Student: The target is a DUF1330 domain-containing protein from Halioxenophilus aromaticivorans: MLHDLQKTQEMNNMTAYIIFTRENSIQDEKAMDQYSTMTRQAPKDPNLKPLVIYGDVRSLEGSTPDGVIILQFPDREKAESWYFSEDYQKAIPWRKKAADYRAFIVDGLG

The starting nanobody, numbered sequentially, is: DVQLQESGGGLVQAGGSLRLSCAASGSILRFYEVGWWRQAPGKEREFVARIRDRKSTKLADSVKGRFTISIDSAENTLALQMNRLKPEDTAVYYCFAANYYEYWGQGTQVTVSS

The predicted pose of the binder on its target:
């Protein structure tokens, strides 16, 4: 019992990352402007640490994404809380209109 | 933290030119978007020009053909070349940079006399 609780606490403390890849060039610049405006105007999440915001990409293998965003959070629950927040969810339709993205959460090593 | 400092404002006669510069603490190339906005007395702040992803440039219709925006990587500055200035270009010009956070300079006054 105590060992299992410690394991659960350690897993809940694992750093989590949300990674966005923009797969192709922006197809709707006005939609991208709208998305950018909405995300800038939203309340800042104190748990979100931006690590990469469309940094220069050097491709090593396969197709090159047009852009990459990496956001760090203290844990997966906090990452999900940001992604599913009302303010971010309202912005998603504009991001999807603007360009083709993949987005996923991955646990880090802590 | 990120600090932006504008320079190059001043008084100029209509038809003249000015070059604004914005120095950033840290590399200006780290920002997804950098640009210029302006605010005339009694008006809302309005968009002038921006560079996105270090390459995608947009200018407001009111300044197309007269203003040019650029990044000087060697000097680590953002510049706005303003040609054929008009009295309606009179405003405080603000440097703007963004990633997840927005950063604004304190502004530099540009006054265009007729």
């Amino acid at each position: 019992m105590l060992h299992d609780l410690q394991k659960t606490q350690e897993m809940n403390n694992m750093t989590a990352y949300i990674i966005f890849t923009r797969e192709n060039s922006i197809q709707d610049e006005k939609a991208m402007d709208q998305y950018s405006t909405m995300t800038r105007q939203a309340p800042k999440d104190p748990n979100l640490k931006p690590l990469v915001i469309y940094g220069d990409v050097r491709s090593l293998e396969g197709s090159t994404p047009d852009g990459v965003i990496i956001l760090q959070f203290p844990d997966r629950e906090k990452a999900e809380s940001w992604y599913f927040s009302e303010d971010y969810q309202k912005a998603i339709p504009w991001r999807k209109k603007a360009a083709d993205y993949r987005a996923f959460i991955v646990d880090g090593l802590g | 933290d990120v600090q932006l400092q504008e320079s190059g404002g001043g008084l100029v006669q209509a038809g003249g030119s000015l070059r604004l510069s914005c120095a950033a603490s840290g590399s200006i190339l780290r920002f997804y978007e950098v640009g210029w906005w302006r605010q005339a007395p009694g008006k809302e702040r309005e968009f002038v020009a921006r560079i996105r992803d270090r390459k995608s440039t947009k200018l407001a219709d009111s300044v197309k053909g007269r203003f040019t925006i650029s990044i000087d990587s060697a000097e680590n500055t953002l510049a706005l070349q303003m040609n054929r200035l008009k009295p309606e270009d009179t405003a405080v010009y603000y440097c703007f940079a963004a990633n997840y956070y927005e950063y604004w300079g304190q502004g530099t006054q540009v006054t265009v006399s007729s």

Tutor: Every structure here, and every gain, loss or tie, is computed rather than measured.

Student: How would E102G in the binder change the interaction?

Tutor: It is predicted to weaken it. In CDR3, Glu102 rests against target Arg40, whereas glycine makes a backbone hydrogen bond to target Lys44. The binder shifts, losing CDR2 salt bridges to target Arg22, Glu29 and Asp33.

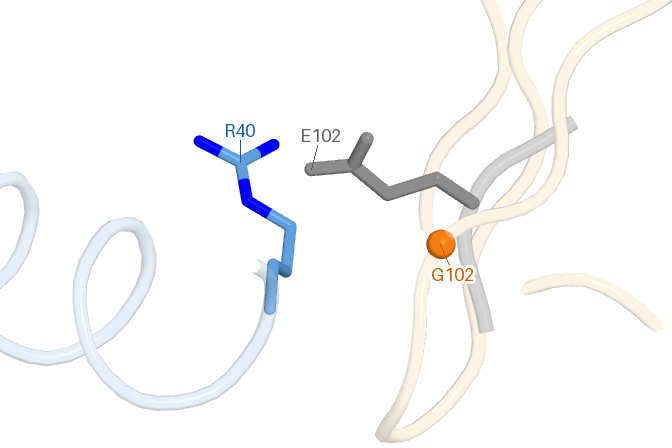
E102G beside target Arg40, with the old side chain gray, the new one orange and the target blue. Each close-up shows one of several predicted models, with close polar atoms joined by dashes; a bond that most other predictions lack is treated as absent in the text.

Student: Where does the R52N, N99W variant land?

Tutor: Far below the start in the predictions. Binder Arg52 in CDR2 pairs with target Glu29 and Asp33, and binder Asn99 touches target Ile53. The variant cannot be placed reliably, so neither swap can be singled out.

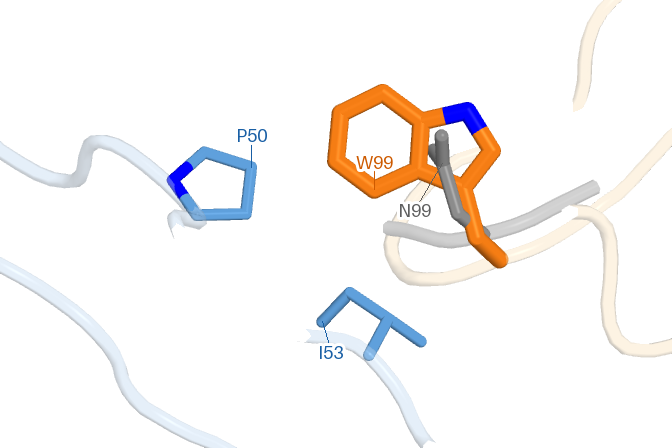
N99W near target Pro50 and Ile53.

Student: What is the expected effect of R30Q with Y100D?

Tutor: Much weaker predicted binding, again without a dependable pose. Binder Arg30 has no stable contact, but Tyr100 lies against target Lys44, Leu48 and Pro50 and hydrogen-bonds to the Asp45 backbone. Putting a charge on that largely nonpolar patch is the likelier problem.

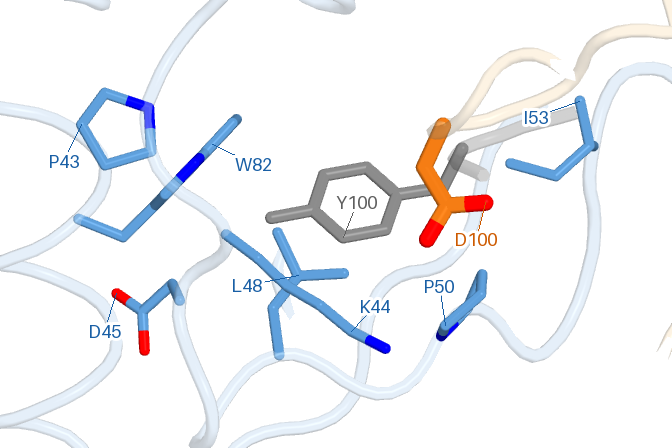
Y100D among target Lys44, Asp45, Leu48 and Pro50.

Student: How would R52N with Y101K change the interaction?

Tutor: It would be expected to weaken it greatly. The binder gives up Arg52's salt bridges and the Tyr101 ring on target Pro50. The resulting pose is too uncertain to show what replaces them.

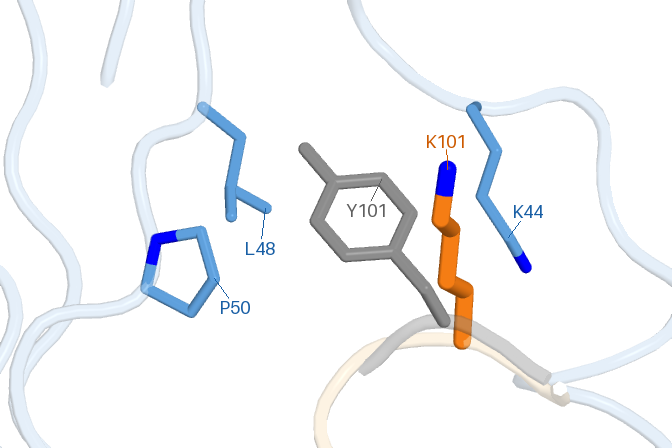
Y101K, laid onto the earlier design's pose, near target Lys44, Leu48 and Pro50.

Student: Where does D53Q with Y100F land?

Tutor: About on par in the predictions, so the starting design stays. Binder position 53 trades a salt bridge with target Arg22 for a hydrogen bond to the target's Tyr54 backbone. Binder Phe100 keeps target Leu48 and Pro50 and reaches Ile53, Leu71 and Trp82. The pose moves, breaking the salt bridges of binder Arg50 and Arg52, so better burial may offset lost charge pairing.

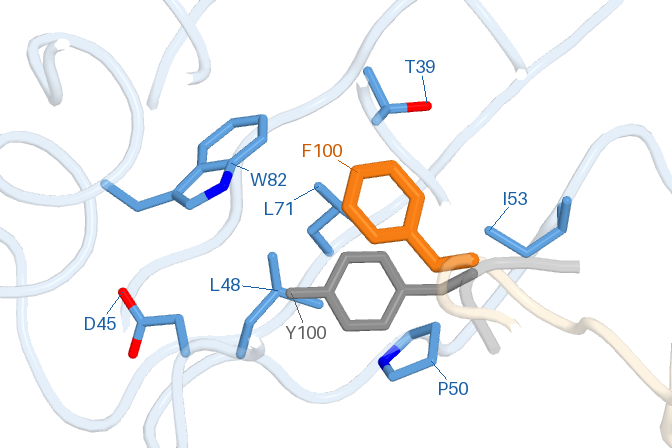
Y100F among target Leu48, Pro50, Ile53, Leu71 and Trp82.

Student: What should A98W with Y101D do?

Tutor: It is expected to enhance binding, and becomes the best design so far. Binder Ala98 only grazes target Arg40, while tryptophan lies against both Arg40 and Ile53. Binder position 101 leaves target Pro50 to form a salt bridge with Lys44. The broad ring, the charge pair or both could be responsible.

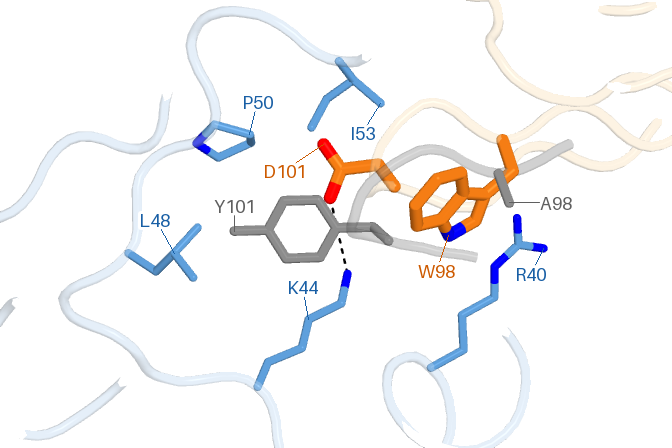
A98W and Y101D with target Arg40, Lys44, Pro50 and Ile53.

Student: How would adding R52Y and R54K change the interaction?

Tutor: It would weaken it, by prediction. Binder Tyr52 rests on target Met32, Asp33 and Ser36. That removes a positive charge near target Arg40 but sacrifices the salt bridge to Asp33, which may matter more. Binder Lys54 keeps arginine's hydrogen bond to the target's Tyr54 backbone, while binder Tyr100 loses hold of target Lys44.

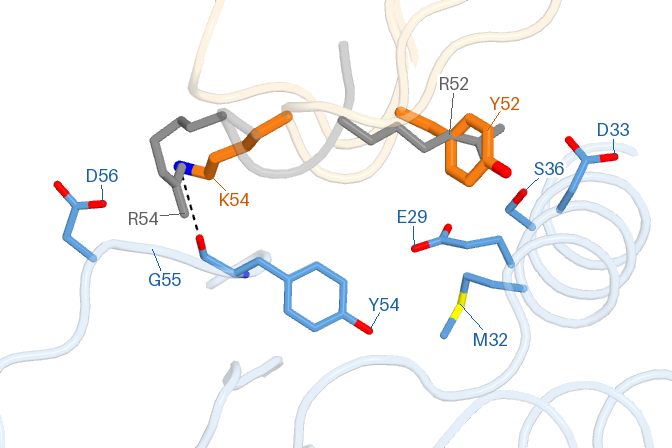
R52Y and R54K near target Met32, Asp33, Ser36 and Tyr54.

Student: Where does Y100R land against the best design so far?

Tutor: Far below it, as modelled. Arginine hydrogen-bonds to the target backbone at Asp45 and Leu48 and still touches Leu48 and Pro50, but loses Lys44 and Ile53. Polar bonds seem a poor substitute for a flat ring here.

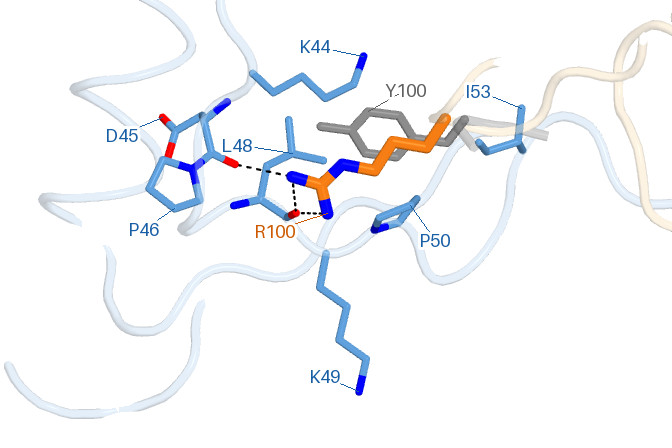
Y100R with target Lys44, Asp45, Leu48, Pro50 and Ile53.

Student: What is the expected effect of R54I with W98L?

Tutor: A large drop in predicted binding. Binder Ile54 has no side-chain donor for the target's Tyr54 backbone and loses steady contact. Binder Leu98 reaches target Arg40 but not Ile53, and Arg40 switches its salt bridge from binder Glu33 to Glu102. Either swap could be costly.

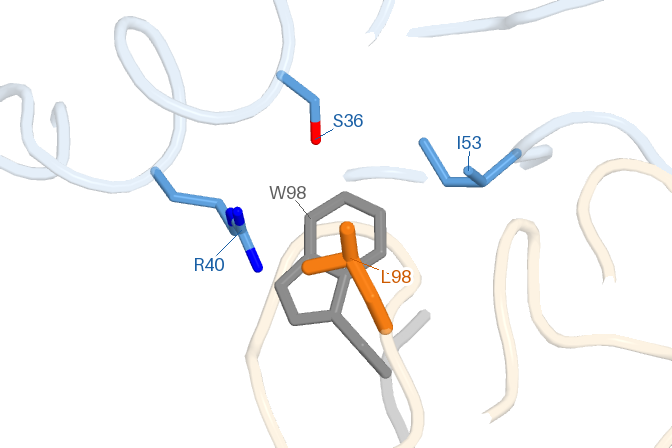
W98L beside target Ser36, Arg40 and Ile53.

Student: How would Y100T change the interaction?

Tutor: It is predicted to weaken it. Threonine keeps only target Pro50, apparently being too short to span Lys44, Leu48 and Ile53 as well. New contacts around target Ser36 do not compensate.

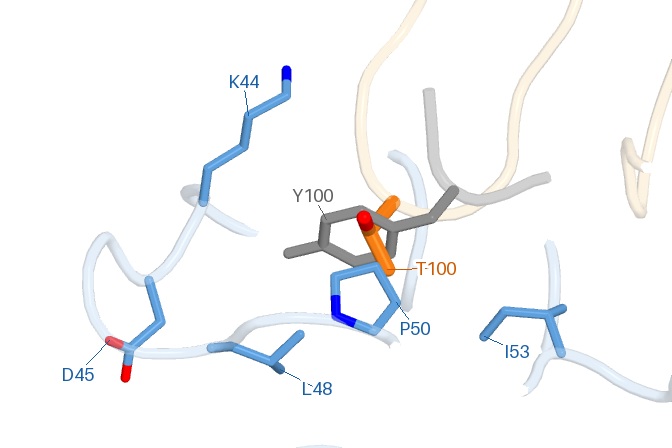
Y100T near target Lys44, Leu48, Pro50 and Ile53.

Student: Where does the R50E, R52F variant land?

Tutor: Far below the best design so far in the predictions. Both binder arginines pair with target Asp33. Now Glu50 confronts that aspartate with a like charge, and Phe52 merely brushes target Glu29. Attraction has probably turned into repulsion.

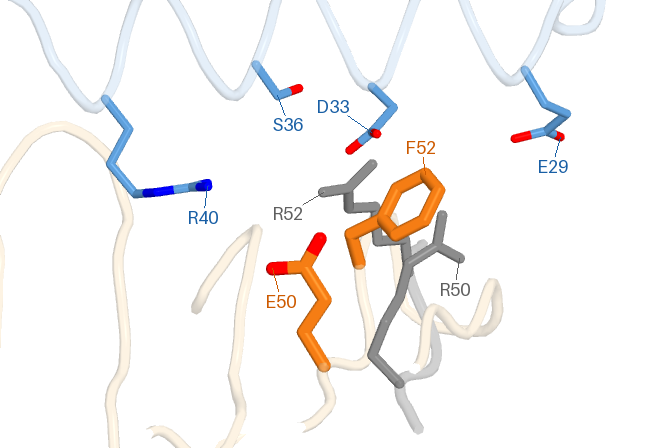
R50E and R52F near target Glu29, Asp33 and Arg40.

Student: What should W98E do?

Tutor: It is expected to diminish binding. Glutamate forms a salt bridge with target Arg40, as does binder Glu102, but binder Glu33 loses its own, and binder Arg50 parts from target Asp33. The swap seems to reshuffle charge pairs while giving up the ring's packing.

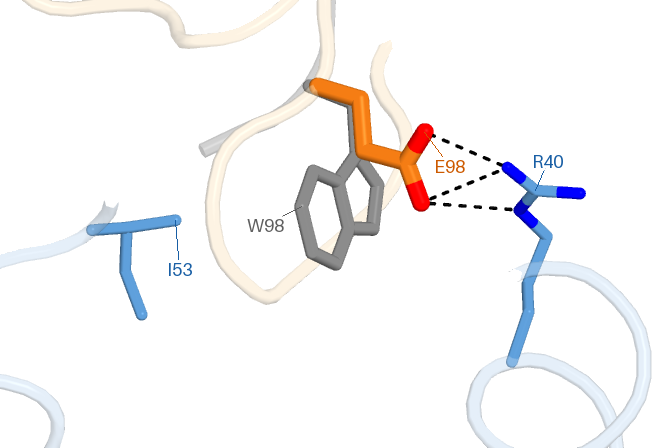
W98E beside target Arg40 and Ile53.

Student: How would K55Y with Y100F change the interaction?

Tutor: It would be expected to weaken it. Binder Lys55 has a salt bridge with target Asp66, which tyrosine hardly reaches. Binder Phe100 retains target Leu48, Pro50 and Ile53 but loses Lys44. The cost cannot be pinned on the missing hydroxyl alone.

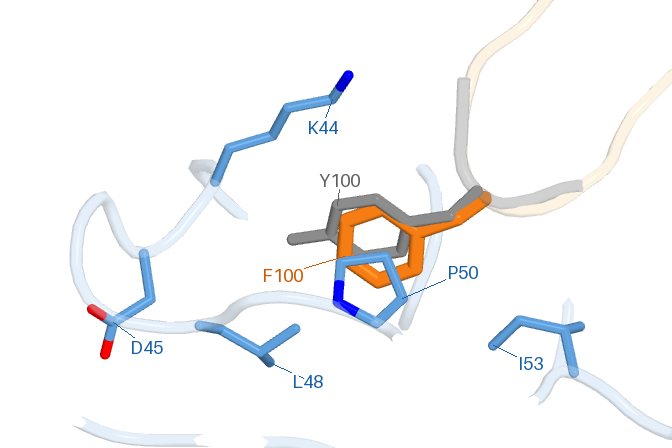
Y100F with target Lys44, Leu48, Pro50 and Ile53.

Student: Where does Y100N land?

Tutor: Far below the best design so far, as computed. The backbone hydrogen bond to target Lys44 survives, as does contact with Pro50 and Ile53, but packing against Lys44 and Leu48 goes. That suggests the ring matters, though the contacts don't explain why asparagine fares worse than threonine.

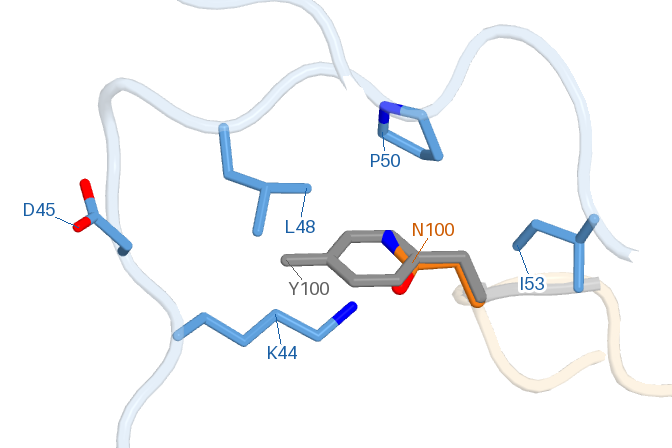
Y100N near target Lys44, Leu48, Pro50 and Ile53.

Student: What is the expected effect of S56R?

Tutor: Stronger predicted binding, so the swap is carried forward. In CDR2, serine scarcely reaches target Glu29. The longer arginine forms a salt bridge with it and lies along target Ile26, apparently outweighing the like charge of nearby target Arg22. Binder Arg54 also settles against target Asp56.

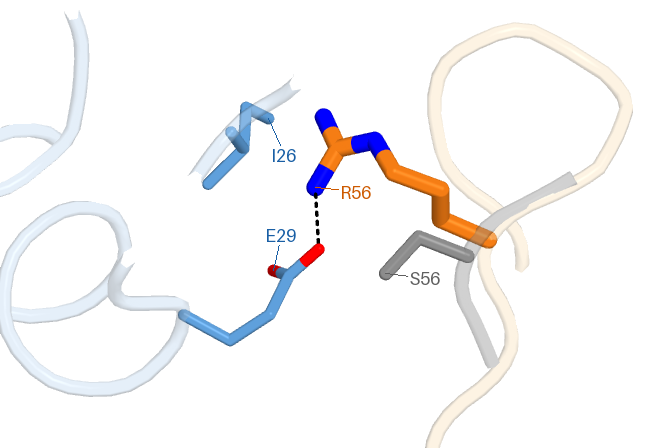
S56R beside target Ile26 and Glu29.

Student: How would F31L with D53E change the interaction?

Tutor: It is predicted to strengthen it, and both swaps are kept. Binder Glu53 preserves the salt bridge to target Arg22 and, being one carbon longer, also touches target Tyr54. Binder position 31 in CDR1 has no lasting contact either way, so D53E is the likelier contributor, though it is not tested alone.

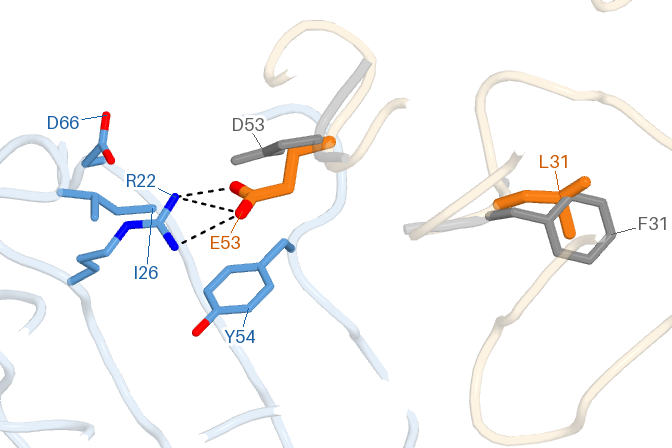
D53E and F31L with target Arg22, Ile26, Tyr54 and Asp66.

Student: Where does R56S with W98A land?

Tutor: Below the best design so far, by prediction. Both swaps restore starting residues. Binder Ser56 loses target Ile26 and the Glu29 salt bridge, and binder Ala98 only skims target Arg40. This fits the larger side chains being useful, without separating their contributions.

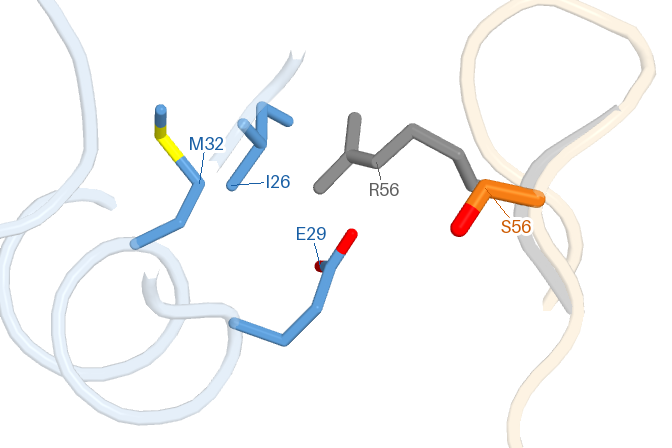
R56S near target Ile26, Glu29 and Met32.

Student: Which design is best overall?

Tutor: The one carrying F31L, D53E, S56R, A98W and Y101D. It is predicted to be far better than the start, with a confidently modelled interface: DVQLQESGGGLVQAGGSLRLSCAASGSILRLYEVGWWRQAPGKEREFVARIRERKRTKLADSVKGRFTISIDSAENTLALQMNRLKPEDTAVYYCFAWNYDEYWGQGTQVTVSS

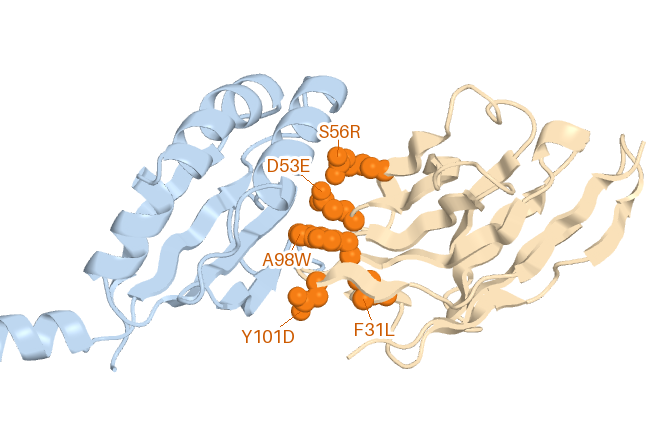
The final complex, with the target pale blue, the binder pale orange and the changed side chains as orange spheres.

Student: What does this target want from a binder?

Tutor: In CDR2, the predictions favor matched charges: binder Arg50, Arg52 and Lys58 facing target Asp33, binder Arg56 reaching target Glu29 and Ile26, and binder Glu53 pairing with target Arg22. Binder position 54 appears to suit a hydrogen-bond donor for the target's Tyr54 backbone.

In CDR3, they favor binder Tyr100 across target Lys44, Leu48 and Pro50, binder Asp101 beside target Lys44, and binder Trp98 against target Arg40, which also pairs with binder Glu33 from CDR1.

They disfavor small or charged residues at binder position 100, replacing the tryptophan at 98, glycine at 102, and combinations that remove the arginines facing target Asp33.